# Nanobody variants against a DUF4180 domain-containing protein

The target is a DUF4180 domain-containing protein from the Bacteroidota/Chlorobiota group.

Target sequence: MKIILIIGMNTHTIDYTNPELPKGITAEMIEQGTKATVNKLSSIGFQAELFLIDAGTVAPGNLEQLVRRVNYDGIVVGNGIRGVASNFILFEQIINIIHENAPKSKIIFNTLPNNTDEAVKRWL

Starting nanobody sequence: EVQLVESGGGVVQPGGSLRLSCAASGFTFSKESMYWYRQAAGIERELIASIFSSGLTDYVDSVKGRFTISRDNSENTMYLQMNSLRAEDTGLYYCAARVSTRISPYLIRPKMYWGQGTLVTVSS

Here is the predicted structure of the unmutated complex.
Amino acid sequence: MKIILIIGMNTHTIDYTNPELPKGITAEMIEQGTKATVNKLSSIGFQAELFLIDAGTVAPGNLEQLVRRVNYDGIVVGNGIRGVASNFILFEQIINIIHENAPKSKIIFNTLPNNTDEAVKRWL
Amino acid sequence: EVQLVESGGGVVQPGGSLRLSCAASGFTFSKESMYWYRQAAGIERELIASIFSSGLTDYVDSVKGRFTISRDNSENTMYLQMNSLRAEDTGLYYCAARVSTRISPYLIRPKMYWGQGTLVTVSS
Repeated sequence: MKIILIIGMNTHTIDYTNPELPKGITAEMIEQGTKATVNKLSSIGFQAELFLIDAGTVAPGNLEQLVRRVNYDGIVVGNGIRGVASNFILFEQIINIIHENAPKSKIIFNTLPNNTDEAVKRWL
Repeated sequence: EVQLVESGGGVVQPGGSLRLSCAASGFTFSKESMYWYRQAAGIERELIASIFSSGLTDYVDSVKGRFTISRDNSENTMYLQMNSLRAEDTGLYYCAARVSTRISPYLIRPKMYWGQGTLVTVSS
């Protein structure tokens, strides 16, 4: 069984008035999309864990401790981090944490809200 | 601890009806997706119906129009109304839930839990 870490924002901490976000996005939409992703990954033999980052975090030290302890086969960085300009420094920190502490894990990006399973299959 | 207990199985003639129940405890029922699986002799379990926390439902083609999944969040109970039963519906019926366990303030582990099953026999 291969294990995937999905890194995303804590939906309860997001400022939904932020114009950098997709128009009309809600916490419920993000949460449903994540649940659908977990189900799709499970159906093709991947176990997922979810790492949630509070808005305003810059250096998530708990992520470093986690990826040193657990050998994830793949790490997905959600578009709520990599595609939101105000999260650029957070994204940079996440990439370097993974690079330094989990170099054998594949870093994976979905290109659409519903294709994380296809993205995981490109590498694993 | 998570517990799922199925009931309502039995012997019924073709064309008949049965209503299965799944009593759930040990988690926040209203927030989790629930599932019915079926296992015929010598075959792996197959997903037949899903009901999400949103109330959306999904069915495999072989049961569409005959089976109805529902939930009562006040009773922590999921149901499967089975109508127009056929011999090929014979099998062991399992209740399942995907429960998200918070491992730490930042880490969530979704996991599938299973009941023990209830036997449905459709015979003339």

All structures and effects on binding described here come from calculation, not experiment.

## 1. Leucine 107 to valine

The starting nanobody is the first template, and its CDR3 residue Leu107 rests against target Phe51 and Leu66. With valine here, predicted binding is sharply reduced. No reliable bound arrangement emerges, so we can only infer that the shorter, β-branched side chain fits this hydrophobic patch poorly.

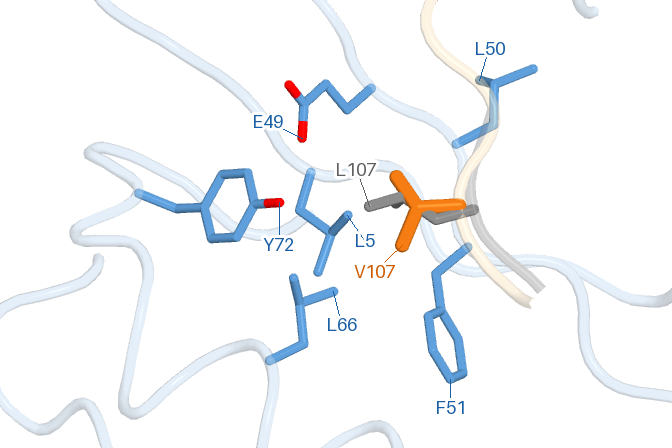
Leucine 107 (gray) to valine (orange), with target residues in blue, including Phe51 and Leu66. In every panel, a dashed line is a polar contact in that particular model; the text counts only contacts that most of the models share.

## 2. Proline 110 to phenylalanine

Pro110 in CDR3 lies against target Val38 and Leu50. Phenylalanine leaves predicted affinity about the same, and the template stays. The new residue keeps both contacts and adds a backbone hydrogen bond to target Ala48, while binder Arg98 settles against target Val38 and Asn39. These additions bring no evident benefit.

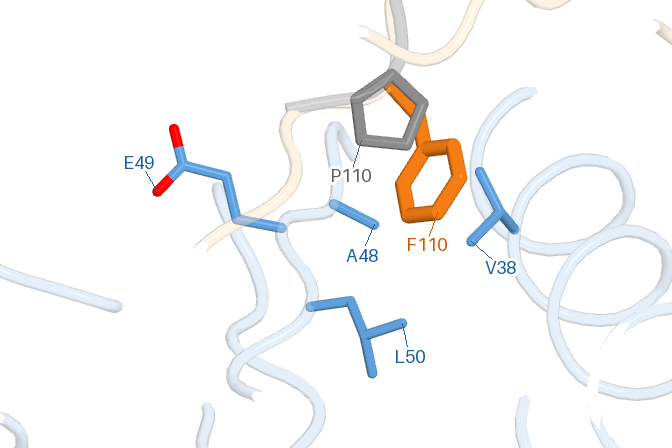
Proline 110 to phenylalanine, with target Val38, Ala48, Glu49 and Leu50.

## 3. Phenylalanine 52 to tyrosine, proline 110 to phenylalanine, lysine 111 to asparagine

Phe52 in CDR2 grazes target Asn39. In CDR3, Pro110 contacts target Val38 and Leu50, and Lys111 has no consistent partner. Together the substitutions are predicted to improve binding, and this design becomes the template.

Tyr52 brushes target Ala36 and Asn39, Phe110 keeps the proline's partners, and Asn111 remains unengaged. Binder Arg98 gains contact with target Val38. The contacts do not explain the gain, and no single substitution can take the credit.

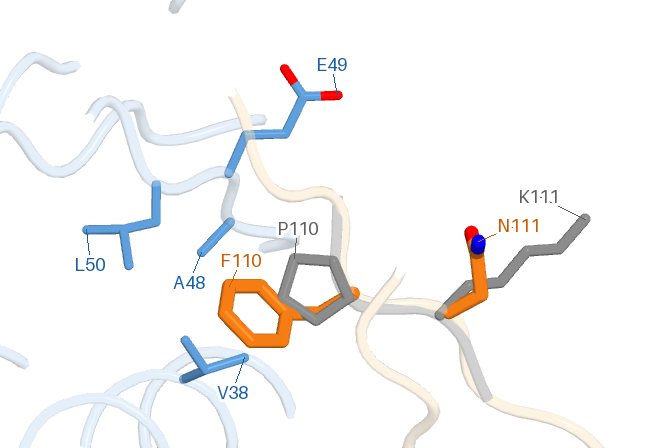
Proline 110 to phenylalanine and lysine 111 to asparagine, with target Val38, Ala48, Glu49 and Leu50.

## 4. Methionine 112 to leucine

Met112 in CDR3 makes only glancing contact with target Asn39. Predicted binding is essentially unchanged with leucine, so the template keeps methionine. Leu112 merely skims target Asn39 and Ser42, perhaps too lightly to matter. Binder Tyr37 replaces Tyr35 as a hydrogen-bond partner of target Asn39, and binder Tyr52 and Ser54 meet target Gln32 and Glu28, respectively.

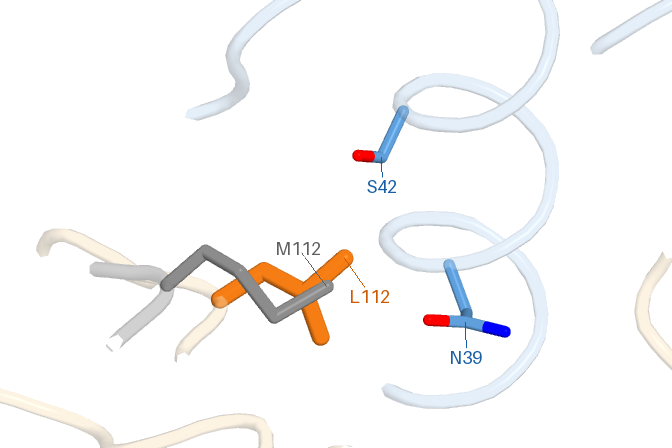
Methionine 112 to leucine, with target Asn39 and Ser42.

## 5. Phenylalanine 110 to glutamate

The template's Phe110 covers target Val38 and Leu50. Glutamate is strongly disfavored by the calculation. The nanobody cannot be placed with confidence, plausibly because burying a carboxylate against two aliphatic side chains is costly.

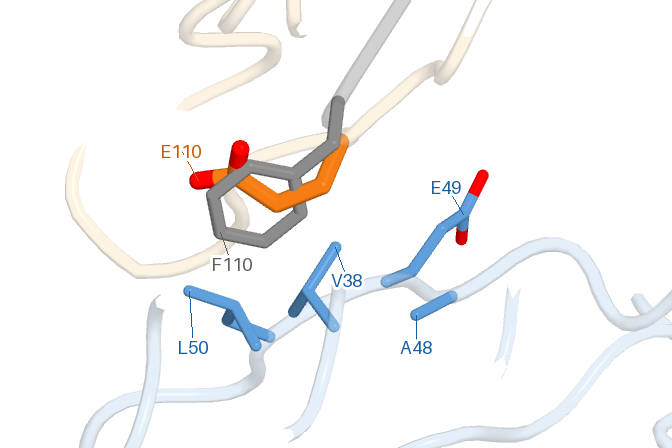
Phenylalanine 110 to glutamate, with target Val38, Ala48, Glu49 and Leu50.

## 6. Tyrosine 106 to isoleucine

Tyr106 in CDR3 leans on target Phe51 and Asn62, and its backbone pairs with that of target Leu52. Isoleucine is predicted to impair binding. The backbone hydrogen bond and Phe51 contact survive, but the Asn62 contact goes, suggesting that the longer aromatic side chain helps by spanning both target residues.

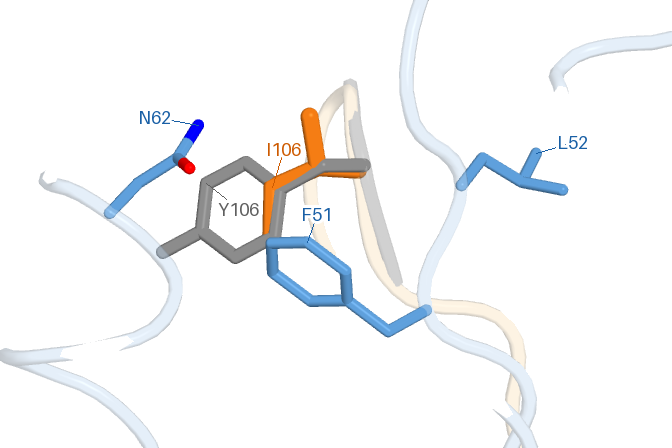
Tyrosine 106 to isoleucine, with target Phe51, Leu52 and Asn62.

## 7. Arginine 98 to leucine

Arg98 in CDR3 lies on a target helix, touching Val38 and Asn39 and hydrogen bonding to Asn39 and Ser42. Predicted affinity is much higher with leucine, which is carried into the template.

Leu98 gives up those hydrogen bonds and nestles against target Lys35, Val38 and Asn39. The binder's framework Tyr37 takes over from Tyr35 in bonding to target Asn39 and also reaches target Ser43, while binder Tyr52 meets target Gln32. A compact nonpolar side chain probably suits this helix face better than a charged group that must shed water to bind.

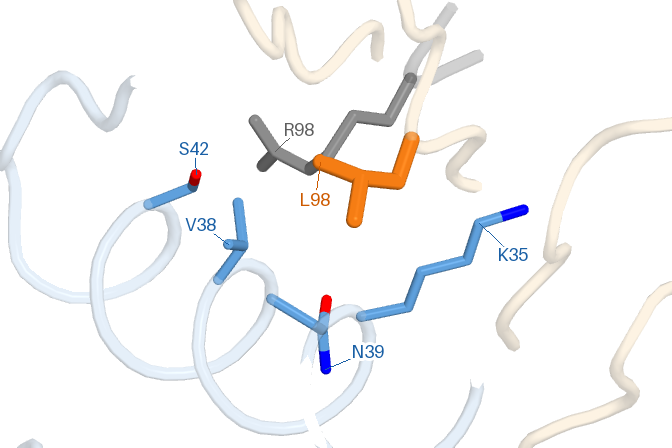
Arginine 98 to leucine, with target Lys35, Val38, Asn39 and Ser42.

## 8. Serine 53 to glutamate

Ser53 in CDR2 is just within reach of target Lys35. The calculation is largely indifferent to glutamate, and the template stands. Glu53 does form a salt bridge with that lysine, but the attraction may only repay the cost of desolvating and ordering two flexible side chains.

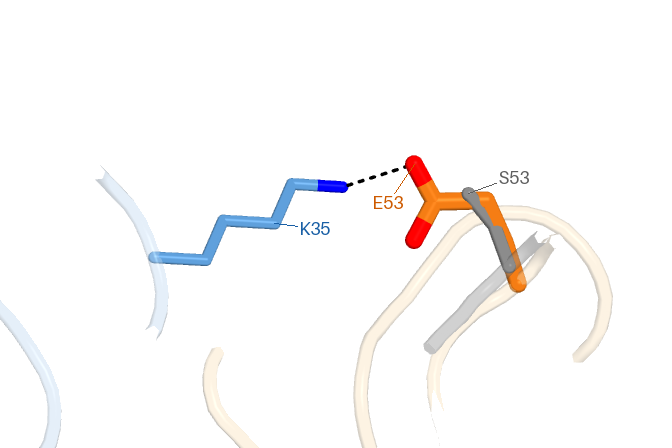
Serine 53 to glutamate, with target Lys35.

## 9. Serine 54 to isoleucine, phenylalanine 110 to aspartate, asparagine 111 to glutamine

In the template, Ser54 of CDR2 brushes target Glu28 and Gln32, and Asn111 grazes target Gln47. Phe110 contacts target Val38 and Leu50 and now shares a backbone hydrogen bond with target Ala48. The combination is predicted to destabilize the complex greatly.

Ile54 meets target Glu28, and Gln111 hydrogen bonds to target Gln47. Asp110 keeps its other partners but loses target Leu50. Binder Ile108 also stops packing against that leucine, and binder Leu98 loses target Asn39. Charge on the hydrophobic patch is a likely cause, as in design 5, although it is not isolated here.

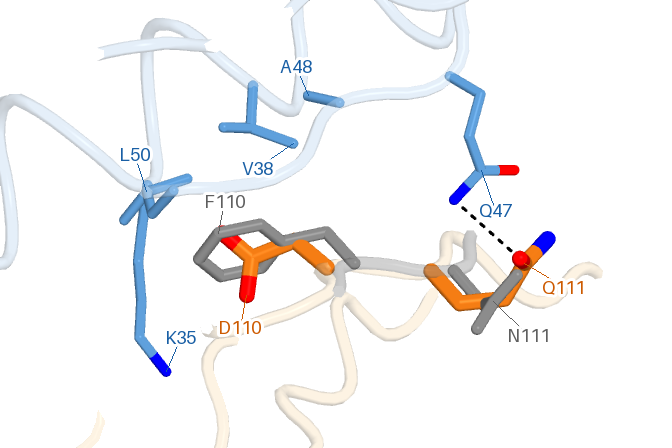
Phenylalanine 110 to aspartate and asparagine 111 to glutamine, with target Val38, Gln47, Ala48 and Leu50.

## 10. Arginine 109 to histidine

Arg109 in CDR3 lies along target Glu49 and forms a salt bridge with it. Histidine makes little difference to predicted binding and is not adopted. It still touches the glutamate, now with a hydrogen bond, and binder Tyr52 and Phe110 both pick up target Lys35. The salt bridge seems replaceable by another polar contact.

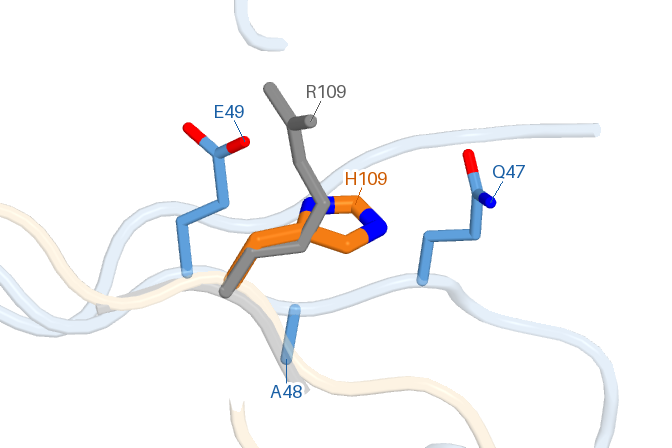
Arginine 109 to histidine, with target Gln47, Ala48 and Glu49.

## 11. Phenylalanine 110 to valine

Binder Phe110 bridges Val38 on the target's helix and Leu50 on its strand. With valine, predicted affinity is far lower. Val110 retains both contacts and the backbone bond to target Ala48, but the side chain of binder Ile108 comes off target Leu50. Hydrophobicity alone appears insufficient, and β-branching may disturb how the loop sits.

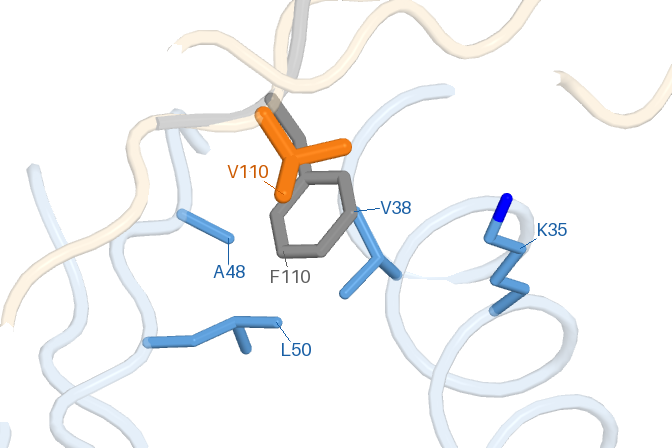
Phenylalanine 110 to valine, with target Lys35, Val38, Ala48 and Leu50.

## 12. Serine 53 to isoleucine, serine 54 to proline, isoleucine 108 to leucine

Binder Ser53 lightly touches target Lys35, and Ser54 skims target Glu28 and Gln32. Ile108 in CDR3 holds target Leu50 through both its side chain and a backbone hydrogen bond. The calculation disfavors this design.

Leu108 preserves both interactions, Pro54 meets target Glu28, and Ile53 finds no lasting partner. Binder Tyr52 and Phe110 gain target Lys35, but Tyr37 loses target Ser43 and Leu98 loses target Asn39. Looser packing on that part of the helix may be responsible, though the three effects cannot be separated.

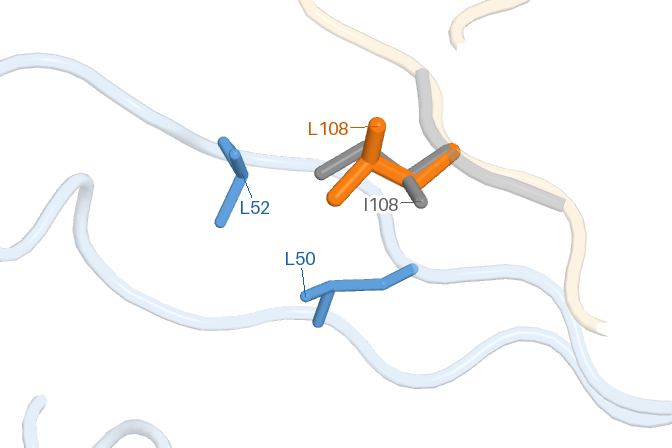
Isoleucine 108 to leucine, with target Leu50 and Leu52.

## 13. Serine 33 to phenylalanine, serine 54 to proline, phenylalanine 110 to proline

Ser33 in CDR1 grazes target Lys35, binder Ser54 brushes target Glu28 and Gln32, and Phe110 engages target Val38, Ala48 and Leu50. Predicted binding is greatly reduced by the three substitutions.

Phe33 lies against target Gln32 and Lys35, while Pro54 makes no stable contact. Pro110 keeps the nonpolar contacts but, lacking an amide hydrogen, loses the backbone bond to target Ala48. Binder Tyr37 and Met112 also release target Ser43 and Ser42, respectively. Since proline and phenylalanine fare alike in design 2, Pro110 cannot simply be blamed.

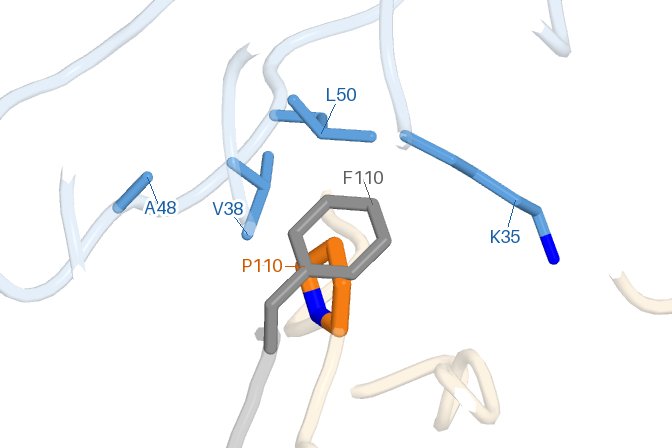
Phenylalanine 110 to proline, with target Lys35, Val38, Ala48 and Leu50.

## 14. Methionine 112 to leucine

In the current template, Met112 rests on target Ser42. Leucine is predicted to stabilize the complex, and this design becomes the template. Leu112 contacts both target Ser42 and Ser43, binder Tyr52 and Phe110 gain target Lys35, and Arg109 reaches target Gln47. The same substitution is neutral in design 4, which differs only in having Arg98, so Leu98 probably lets this region sit closer to the helix.

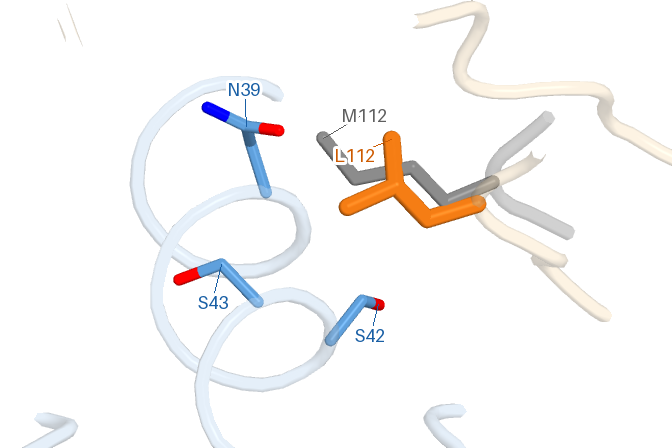
Methionine 112 to leucine, with target Asn39, Ser42 and Ser43.

## 15. Phenylalanine 110 to alanine

Binder Phe110 now touches target Lys35, Val38 and Leu50, while its backbone hydrogen bonds to target Gln47 and Ala48. Alanine lowers predicted affinity. Both hydrogen bonds persist, but the ring's contacts vanish, as does the packing of binder Ile108 against target Leu50. The ring probably both fills this site and helps seat the loop.

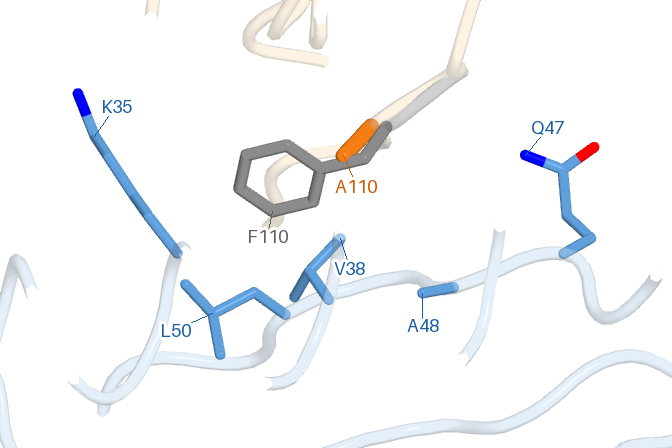
Phenylalanine 110 to alanine, with target Lys35, Val38, Gln47, Ala48 and Leu50.

## The best design and what the predictions favor

Design 14 is the best overall, with a confidently modelled interface and much higher predicted affinity than the start. It carries phenylalanine 52 to tyrosine, arginine 98 to leucine, proline 110 to phenylalanine, lysine 111 to asparagine and methionine 112 to leucine.

Final sequence: EVQLVESGGGVVQPGGSLRLSCAASGFTFSKESMYWYRQAAGIERELIASIYSSGLTDYVDSVKGRFTISRDNSENTMYLQMNSLRAEDTGLYYCAALVSTRISPYLIRFNLYWGQGTLVTVSS

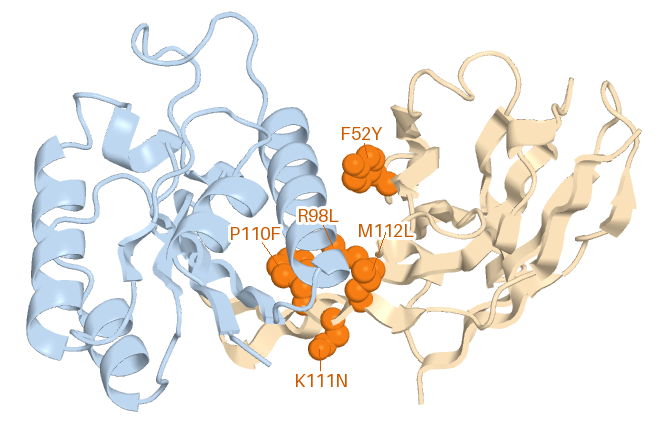
The final complex, with the target pale blue, the nanobody pale orange and side chains that differ from the start as orange spheres.

The predictions favor a CDR3 whose backbone at positions 106, 108 and 110 pairs with the target strand at Leu52, Leu50 and Ala48. Its preferred side chains are tyrosine at 106 and leucine at 107 around target Phe51, isoleucine at 108 on target Leu50, and phenylalanine at 110 between strand and helix. At 109, either arginine or histidine serves as a polar partner for target Glu49.

Against the target helix, the calculation favors leucine at 98 and, with that in place, leucine at 112. Binder Tyr35 and Tyr37 meet target Asn39, Tyr52 and Leu56 meet target Gln32, and Trp114 meets target Ser43, although their individual contributions are untested.

An added salt bridge to target Lys35 brings no predicted gain. The predictions argue against arginine at 98, against shorter β-branched residues at 106 or 107, and against valine, alanine or a negative charge at 110.